# Shaping a nanobody to the helical face of Alba

The surface this nanobody covers is mostly one side of a helix, where greasy side chains alternate with polar ones. A loop carrying a lysine and a proline leads into it, with a short strand and a phenylalanine from another helix nearby. The target is Alba, a DNA/RNA-binding protein from a Candidatus Bathyarchaeota archaeon.

Target sequence: MSSNLSENDTVLVGKKPLMNYVIACLTLFDSNISPIKVKARGLAISRAVDAVELLRRAFIKDLKIKIISTDTLMFTKRSGIDRSISTIEIVISKPDTR

Starting nanobody: QVQLVESGGGLVQAGGSLRLSCAASGFTVKRHVMHWYRQAPGKEREWVAAIYGRKGSTHYADSVKGRFTISRDNAKNTVYLQMNSLKPEDTAVYYCNVVIVLNGIIFDDYWGQGTQVTVSS

Predicted structure:
């Protein structure tokens, strides 16, 4: 386990409106869950980056982007054709409070 | 079952005010993330405001900051959008949206039918 014994620290970015993911991150931070992971694959990767940057730009100016990791998920479609999809994981945390 | 019903829209002159209501059933507004979105004809749906958390944290789009206020009445299970200093650019259908977040992993979201706001110059 990277930073948590459960998946309660993860926001999975898909096709929903961008702000829904941004506020999901804030909800986790407000529950004192930090760091959190923002994950996406394929076309949702751009939206995940957008969500993290909007969170930093508009909500948490000193947001810490700790790790950005990419990977490849391999699978076989129903047609028997092998496919791959790119993945991203962005680990972010609240700034230290002083 | 989850249901969201918006009301309070109408025609108003620029500089005027309106208060939108979103009556919720099937869930408790205090326990979930509530959003207002709007959509003008021919444009993409635009985020306006959100309220969430036990303390009622709020956030606003830059285009409405200082003019719009999101609030909730937990006893009535209703979310409000107070819109002041209205501009023609605020003309849109306004939608209430709830995001049900389960352990940060699963999103279900629900939308109301919308309420029309028209701001004349």
């Amino acid at each position: 386990m990277s930073s948590n014994l459960s998946e309660n620290d993860t926001v999975l970015v898909g096709k929903k409106p961008l702000m829904n993911y941004v506020i999901a991150c804030l909800t986790l931070f407000d529950s004192n869950i930090s760091p959190i992971k923002v994950k996406a694959r394929g076309l949702a990767i751009s939206r995940a980056v957008d969500a993290v940057e909007l969170l930093r730009r508009a909500f948490i100016k000193d947001l810490k982007i700790k790790i950005i990791s990419t990977d490849t998920l391999m699978f076989t479609k129903r047609s028997g054709i092998d496919r791959s999809i790119s993945t991203i994981e962005i680990v972010i945390s609240k700034p230290d409070t002083r | 079952q989850v249901q969201l019903v918006e009301s309070g829209g109408g025609l108003v002159q620029a500089g005027g005010s309106l208060r939108l209501s979103c009556a919720a059933s099937g869930f408790t507004v205090k326990r979930h993330v509530m959003h207002w979105y709007r959509q003008a004809p021919g444009k993409e749906r635009e985020w306006v405001a959100a309220i969430y958390g036990r303390k009622g944290s709020t956030h606003y789009a830059d285009s409405v900051k200082g003019r719009f206020t999101i609030s909730r009445d937990n006893a009535k299970n209703t979310v409000y959008l107070q819109m002041n200093s209205l501009k023609p650019e605020d003309t849109a259908v306004y939608y209430c949206n709830v995001v049900i977040v389960l352990n940060g992993i699963i999103f279900d979201d629900y939308w109301g039918q919308g309420t029309q706001v028209t701001v004349s110059s």

Nobody made or tested these binders, so every structure and binding effect here is computed. Numbering runs sequentially along each chain, without an antibody scheme. Each variant is built on and compared with the current lead, initially the starting nanobody.

## S57D, G104A and F107Y

All three binder residues sit at the fringe: S57 in CDR2 grazes the target's D30, while in CDR3, G104 brushes T10, V11, L12 and L28, and F107 brushes K16. With these changes, the binder appears in prediction to bind far less tightly. No reliable pose emerges. An aspartate could repel D30, but the blame cannot be divided.

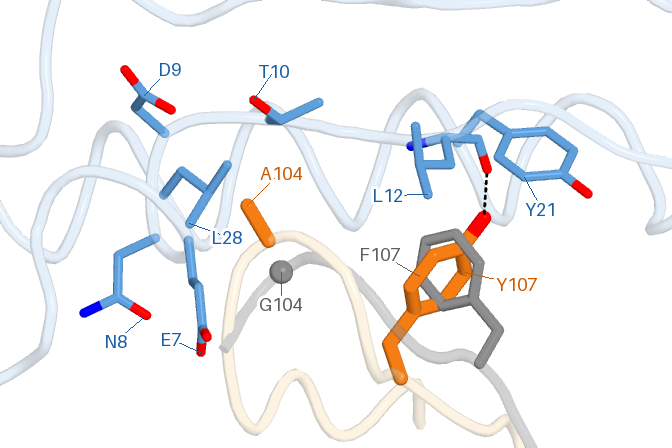
G104A and F107Y near the target's T10, L12, Y21 and L28, with old side chains gray, new ones orange and target residues blue. Here and below, any dashes link polar atoms that lie close in one sampled model; the discussion ignores those that don't recur across predictions.

## I106V

The binder's I106, in CDR3, has no steady target contact. With valine installed, the design is expected to prove an inferior binder. Its placement is uncertain, and the contacts offer no explanation.

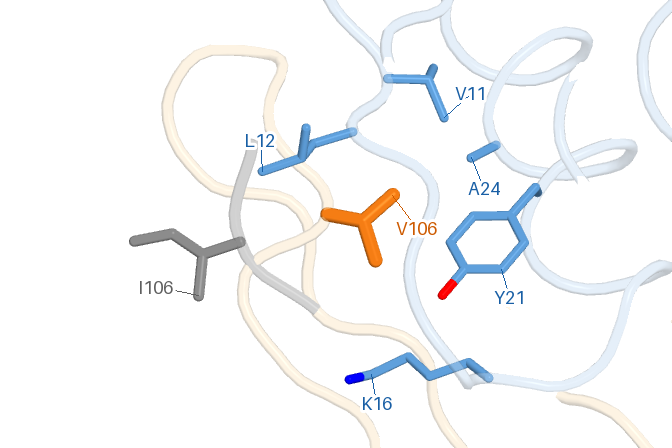
I106V beside the target's V11, L12, K16, Y21 and A24.

## A50I, I105H and F107W

The binder's A50, in CDR2, rests on the target's I23; I105 lies against L12 and F107 grazes K16. Once these changes are in the sequence, predicted affinity is lower. There is no dependable pose, so crowding at 50 or 107 and a lost greasy contact at 105 all remain possible causes.

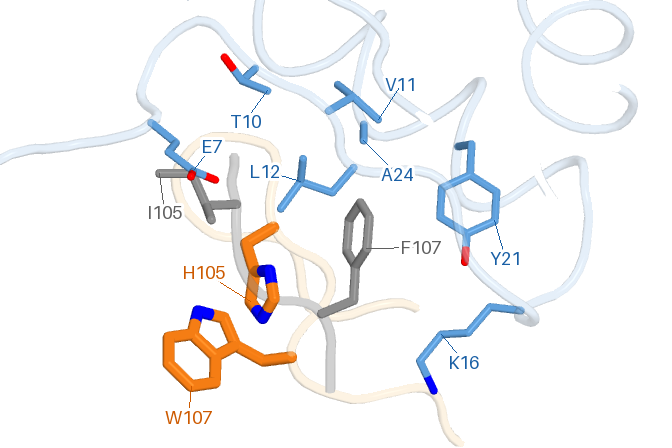
I105H and F107W near the target's V11, L12, K16 and Y21.

## D109S

The binder's D109, in CDR3, forms a salt bridge with the target's K16 and a hydrogen bond to N20. Carrying serine instead, the binder is modelled to attach less firmly. The pose is unresolved, but a short, neutral serine cannot supply the salt bridge, which probably matters.

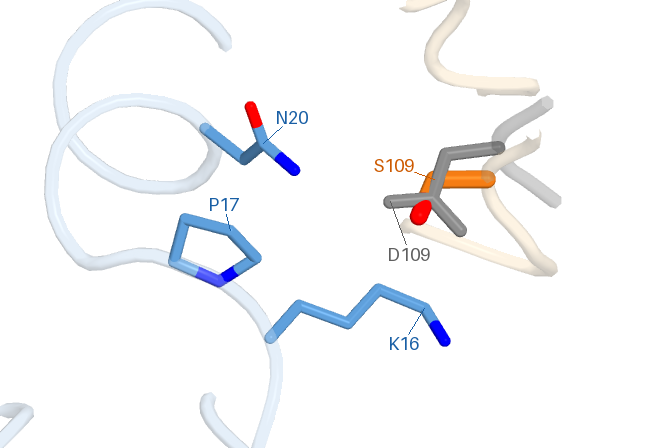
D109S with the target's K16, P17 and N20.

## Y52G

The binder's Y52, in CDR2, lies across the target's I23, L26, T27 and D30, and hydrogen bonds to D30. After Y52G, the binder is predicted to bind much more loosely. It finds no convincing pose, plausibly because glycine leaves nothing to cover that stretch of helix.

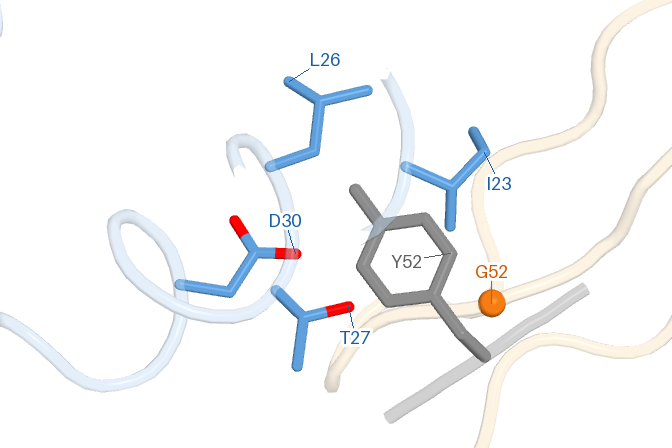
Y52G facing the target's I23, L26, T27 and D30.

## F107G

The binder's F107 only skims the target's K16, despite its large ring. With F107G, the modelled binder appears to bind more tightly. The backbone at 107 now hydrogen bonds to K16, and the neighboring I106 settles against the target's L28. Glycine likely gives CDR3 the room and flexibility to approach. This becomes the current lead.

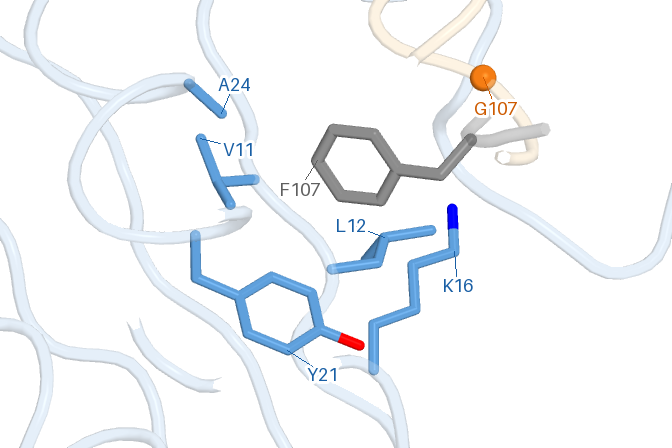
F107G near the target's L12, K16, Y21 and A24.

## S57T

The binder's S57 makes glancing contact with the target's D30. With threonine installed, the design is predicted to prove a superior binder, and the change is kept. T57 touches D30 just as lightly, so contacts do not explain the gain; the branched side chain may steady CDR2.

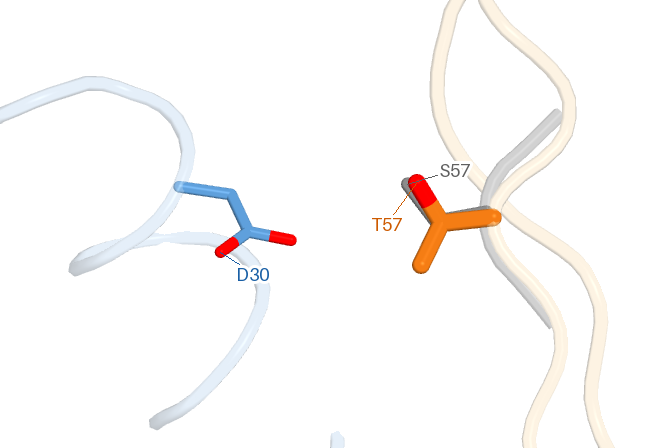
S57T next to the target's D30.

## V99I

The binder's V99, in CDR3, sits against the target's N20. Once V99I is in the sequence, computed affinity is much lower. No trustworthy pose remains, suggesting that this spot has little room for an extra carbon.

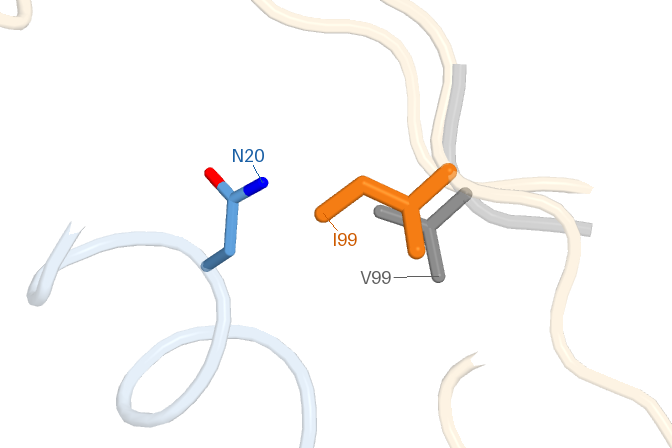
V99I against the target's N20.

## Y52W

The binder's Y52 still spans the target's I23, L26, T27 and D30. Carrying tryptophan there, the binder is expected to attach far less firmly. The pose is uncertain. Since glycine also fared poorly, the site seems to need a particular shape, which added bulk does not supply.

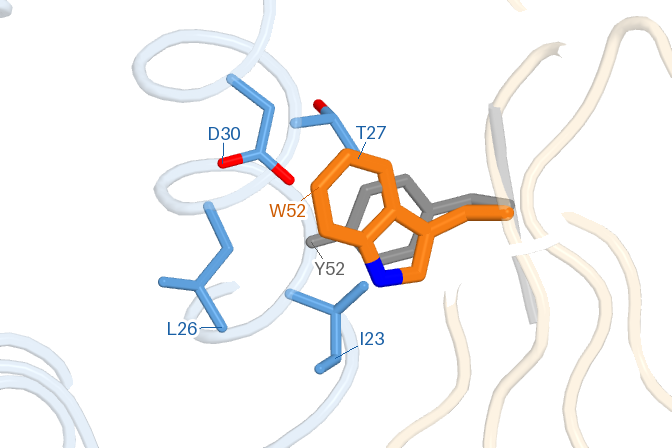
Y52W, laid onto the earlier design's pose, beside the target's I23, L26, T27 and D30.

## V101I

The binder's V101, in CDR3, makes no lasting contact with Alba. After V101I, the model suggests the binder likely binds tighter. The longer side chain just reaches the target's T27, though so light a touch may not be the whole reason. I101 joins the current lead.

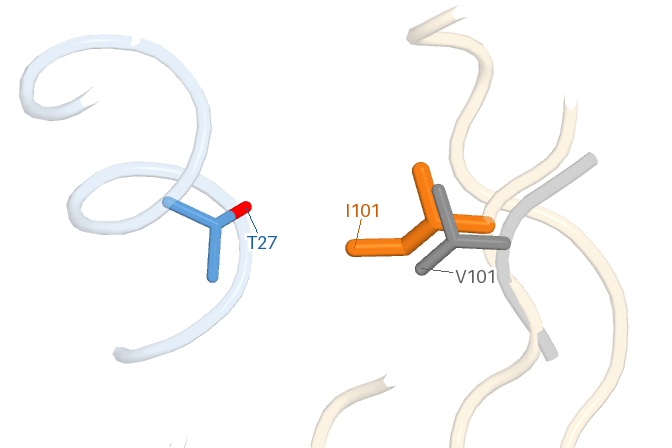
V101I near the target's T27.

## K55R

The binder's K55, in CDR2, has no consistent partner on the target. With K55R, the binder appears in the model to bind much less tightly. No clear pose results, and with the charge preserved and no contact to lose, the cause is unexplained.

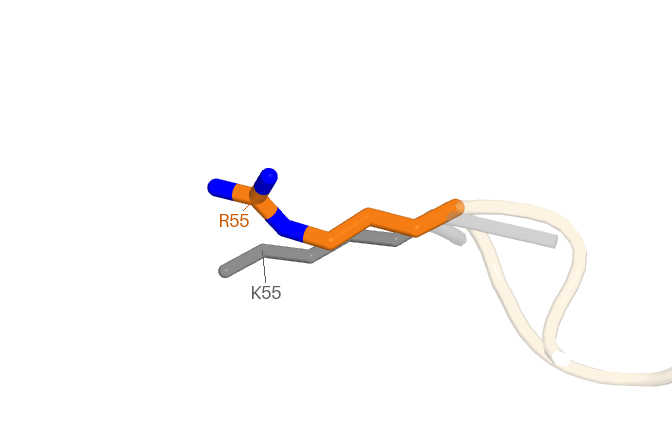
K55R, with no target residue close enough to draw.

## R31N, N103G and I106V

The binder's R31, in CDR1, has no steady contact. In CDR3, N103 grazes the target's N8, and I106 now lies on A24 and L28. With the three changes installed, the design is predicted to prove a far inferior binder.

The pose shifts. N31 stays clear of the target, G103 brushes E7, N8 and T10, and V106 meets N20 and Y21 while its backbone hydrogen bonds to K16. However, the binder's H35 and Y37 both lose their hydrogen bonds to N20, which may outweigh those gains.

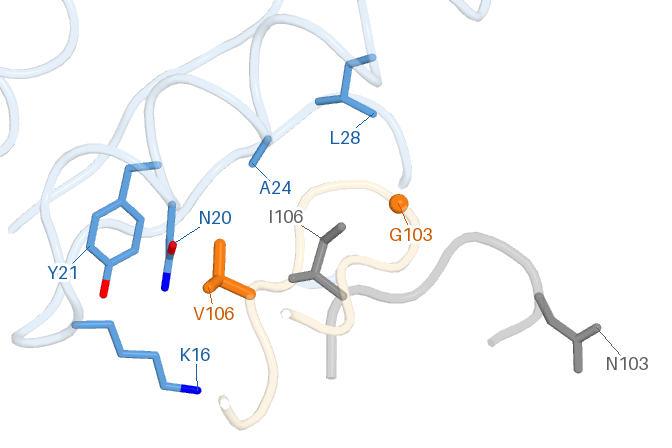
I106V and N103G, with the old binder laid onto the new pose, near the target's K16, N20, Y21, A24 and L28.

## Y52H, I106L and D108K

The binder's Y52 covers the target's I23, L26, T27 and D30, I106 rests on A24 and L28, and D108 grazes K16. Once these changes are in the sequence, expected affinity is far lower.

H52 keeps I23 and L26 and hydrogen bonds to T27, but no longer reaches D30. L106 lies against K16, Y21 and A24, and V99 also meets K16. The binder's Y37 and D109 lose hydrogen bonds to N20, and K108 puts a positive charge beside the target's K16. Either could hurt, though no single change is isolated.

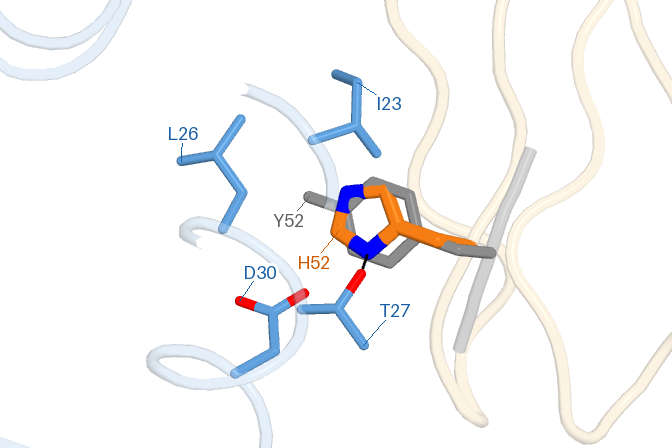
Y52H with the target's I23, L26, T27 and D30.

## K30S

The binder's K30, in CDR1, makes no regular contact with the target. Carrying K30S, the binder is computed to attach much less firmly. The pose becomes unreliable, for reasons the contacts do not reveal.

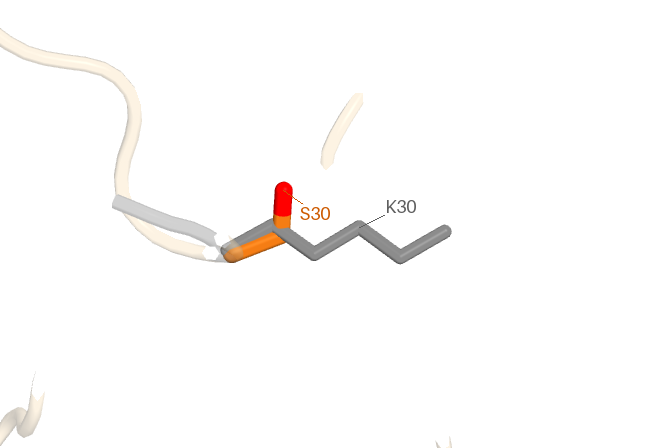
K30S, with no target residue near enough to show.

## I100R, N103G and I106V

In the binder's CDR3, I100 has no steady contact, N103 grazes the target's N8, and I106 sits on A24 and L28. After these changes, the binder is predicted to bind tighter, and all three enter the current lead.

The pose shifts. R100 finds no steady partner, while G103 brushes N8, T10 and L28. V106 nestles against K16, N20 and Y21, with a backbone hydrogen bond to K16, and I101 gains N20 and I23. The binder's H35 trades its packing on N20 and I23 for M19 but retains a hydrogen bond to N20; Y37 leaves P17.

N103G and I106V fared badly alongside R31N, as did I106V alone in the starting design. Their value seems to depend on context, and the retained H35 bond may be part of the difference.

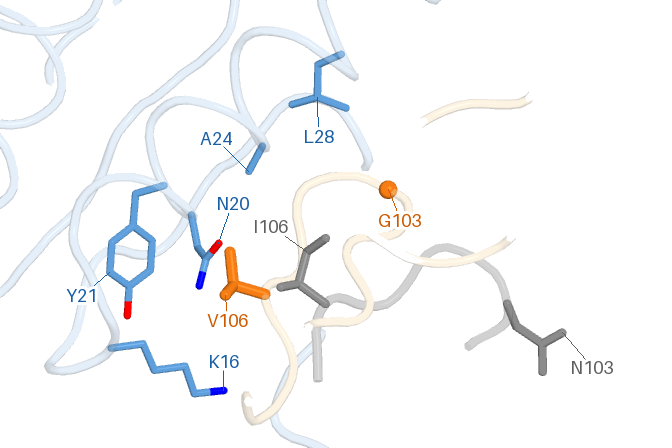
I106V and N103G near the target's K16, N20, Y21, A24 and L28, with the old binder laid onto the new pose.

## G107A

The binder's G107 hydrogen bonds through its backbone to the target's K16. With G107A, the binder appears, by prediction, to bind far less tightly. A107 merely grazes K16, and V106 loses its own backbone bond there. H35 loses M19 and I101 loses N20, although Y52 regains its hydrogen bond to D30. Even a methyl group seems to disrupt the loop's close approach.

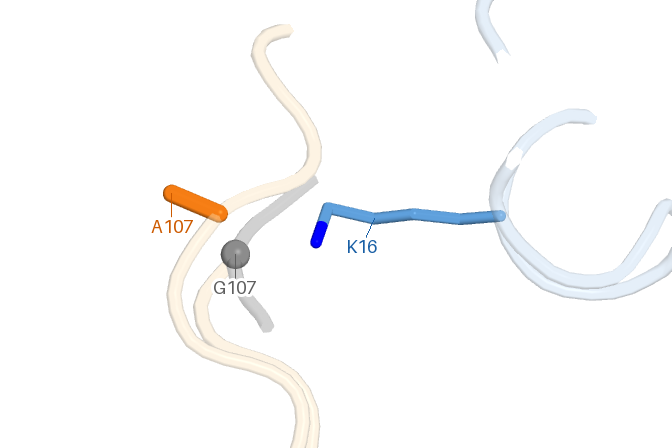
G107A beside the target's K16.

## V99M, I101R and G104H

The binder's V99 touches the target's N20, I101 lies on N20, I23 and A24, and G104 skims T10, V11, A24 and L28. With these changes installed, the design is expected to prove a markedly inferior binder.

The pose moves again. M99 covers N20, I23 and A24, H104 meets L12, and R101 only brushes T27. H35 swaps M19 for N20 and I23, and Y37 returns to P17, but V106 lets go of K16. The larger side chains may collectively dislodge CDR3.

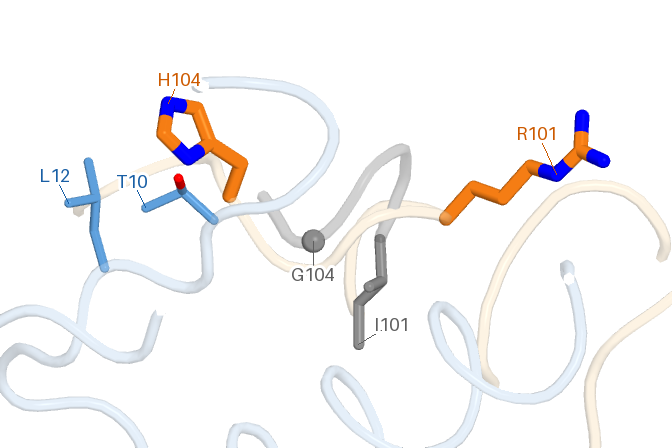
G104H and I101R near the target's T10 and L12, with the old binder laid onto the new pose.

## The final design

The best design overall carries S57T, I100R, V101I, N103G, I106V and F107G. It is predicted to bind far better than the start, with a confidently modelled interface.

Final sequence: QVQLVESGGGLVQAGGSLRLSCAASGFTVKRHVMHWYRQAPGKEREWVAAIYGRKGTTHYADSVKGRFTISRDNAKNTVYLQMNSLKPEDTAVYYCNVVRILGGIVGDDYWGQGTQVTVSS

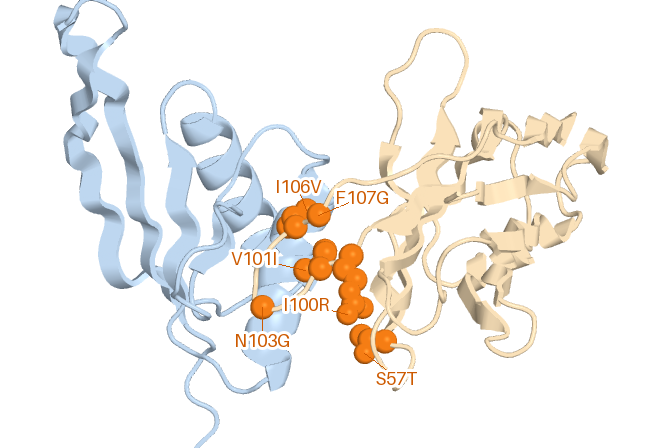
The final complex, with the target pale blue, the binder pale orange and side chains that differ from the start as orange spheres.

## What Alba wants from a binder

The predictions favor a CDR3 that wraps closely around the target's K16. Glycine at binder position 107 appears to allow backbone hydrogen bonds from both 106 and 107. The acidic D108 supplies the final salt bridge, while D109, favored over serine in the starting design, ends up against P17.

Along the helix, they favor modest hydrophobic side chains: the binder's V99 on the target's N20, I101 on N20, I23 and A24, and V106 on N20 and Y21, though that valine gained only in combination. The binder's H35 hydrogen bonds to N20 and V33 covers I23. Aromatics complete the interface, with Y52 on I23 and T27, W47 on M19 and F59, and H59 on L26 and the target's F59. At the edge, threonine is preferred to serine at binder position 57.

The predictions argue against a side chain at binder position 107, extra bulk at 99, and replacing Y52. They also discourage casual changes to the binder's K30 and K55, which appear to matter without steadily touching the target.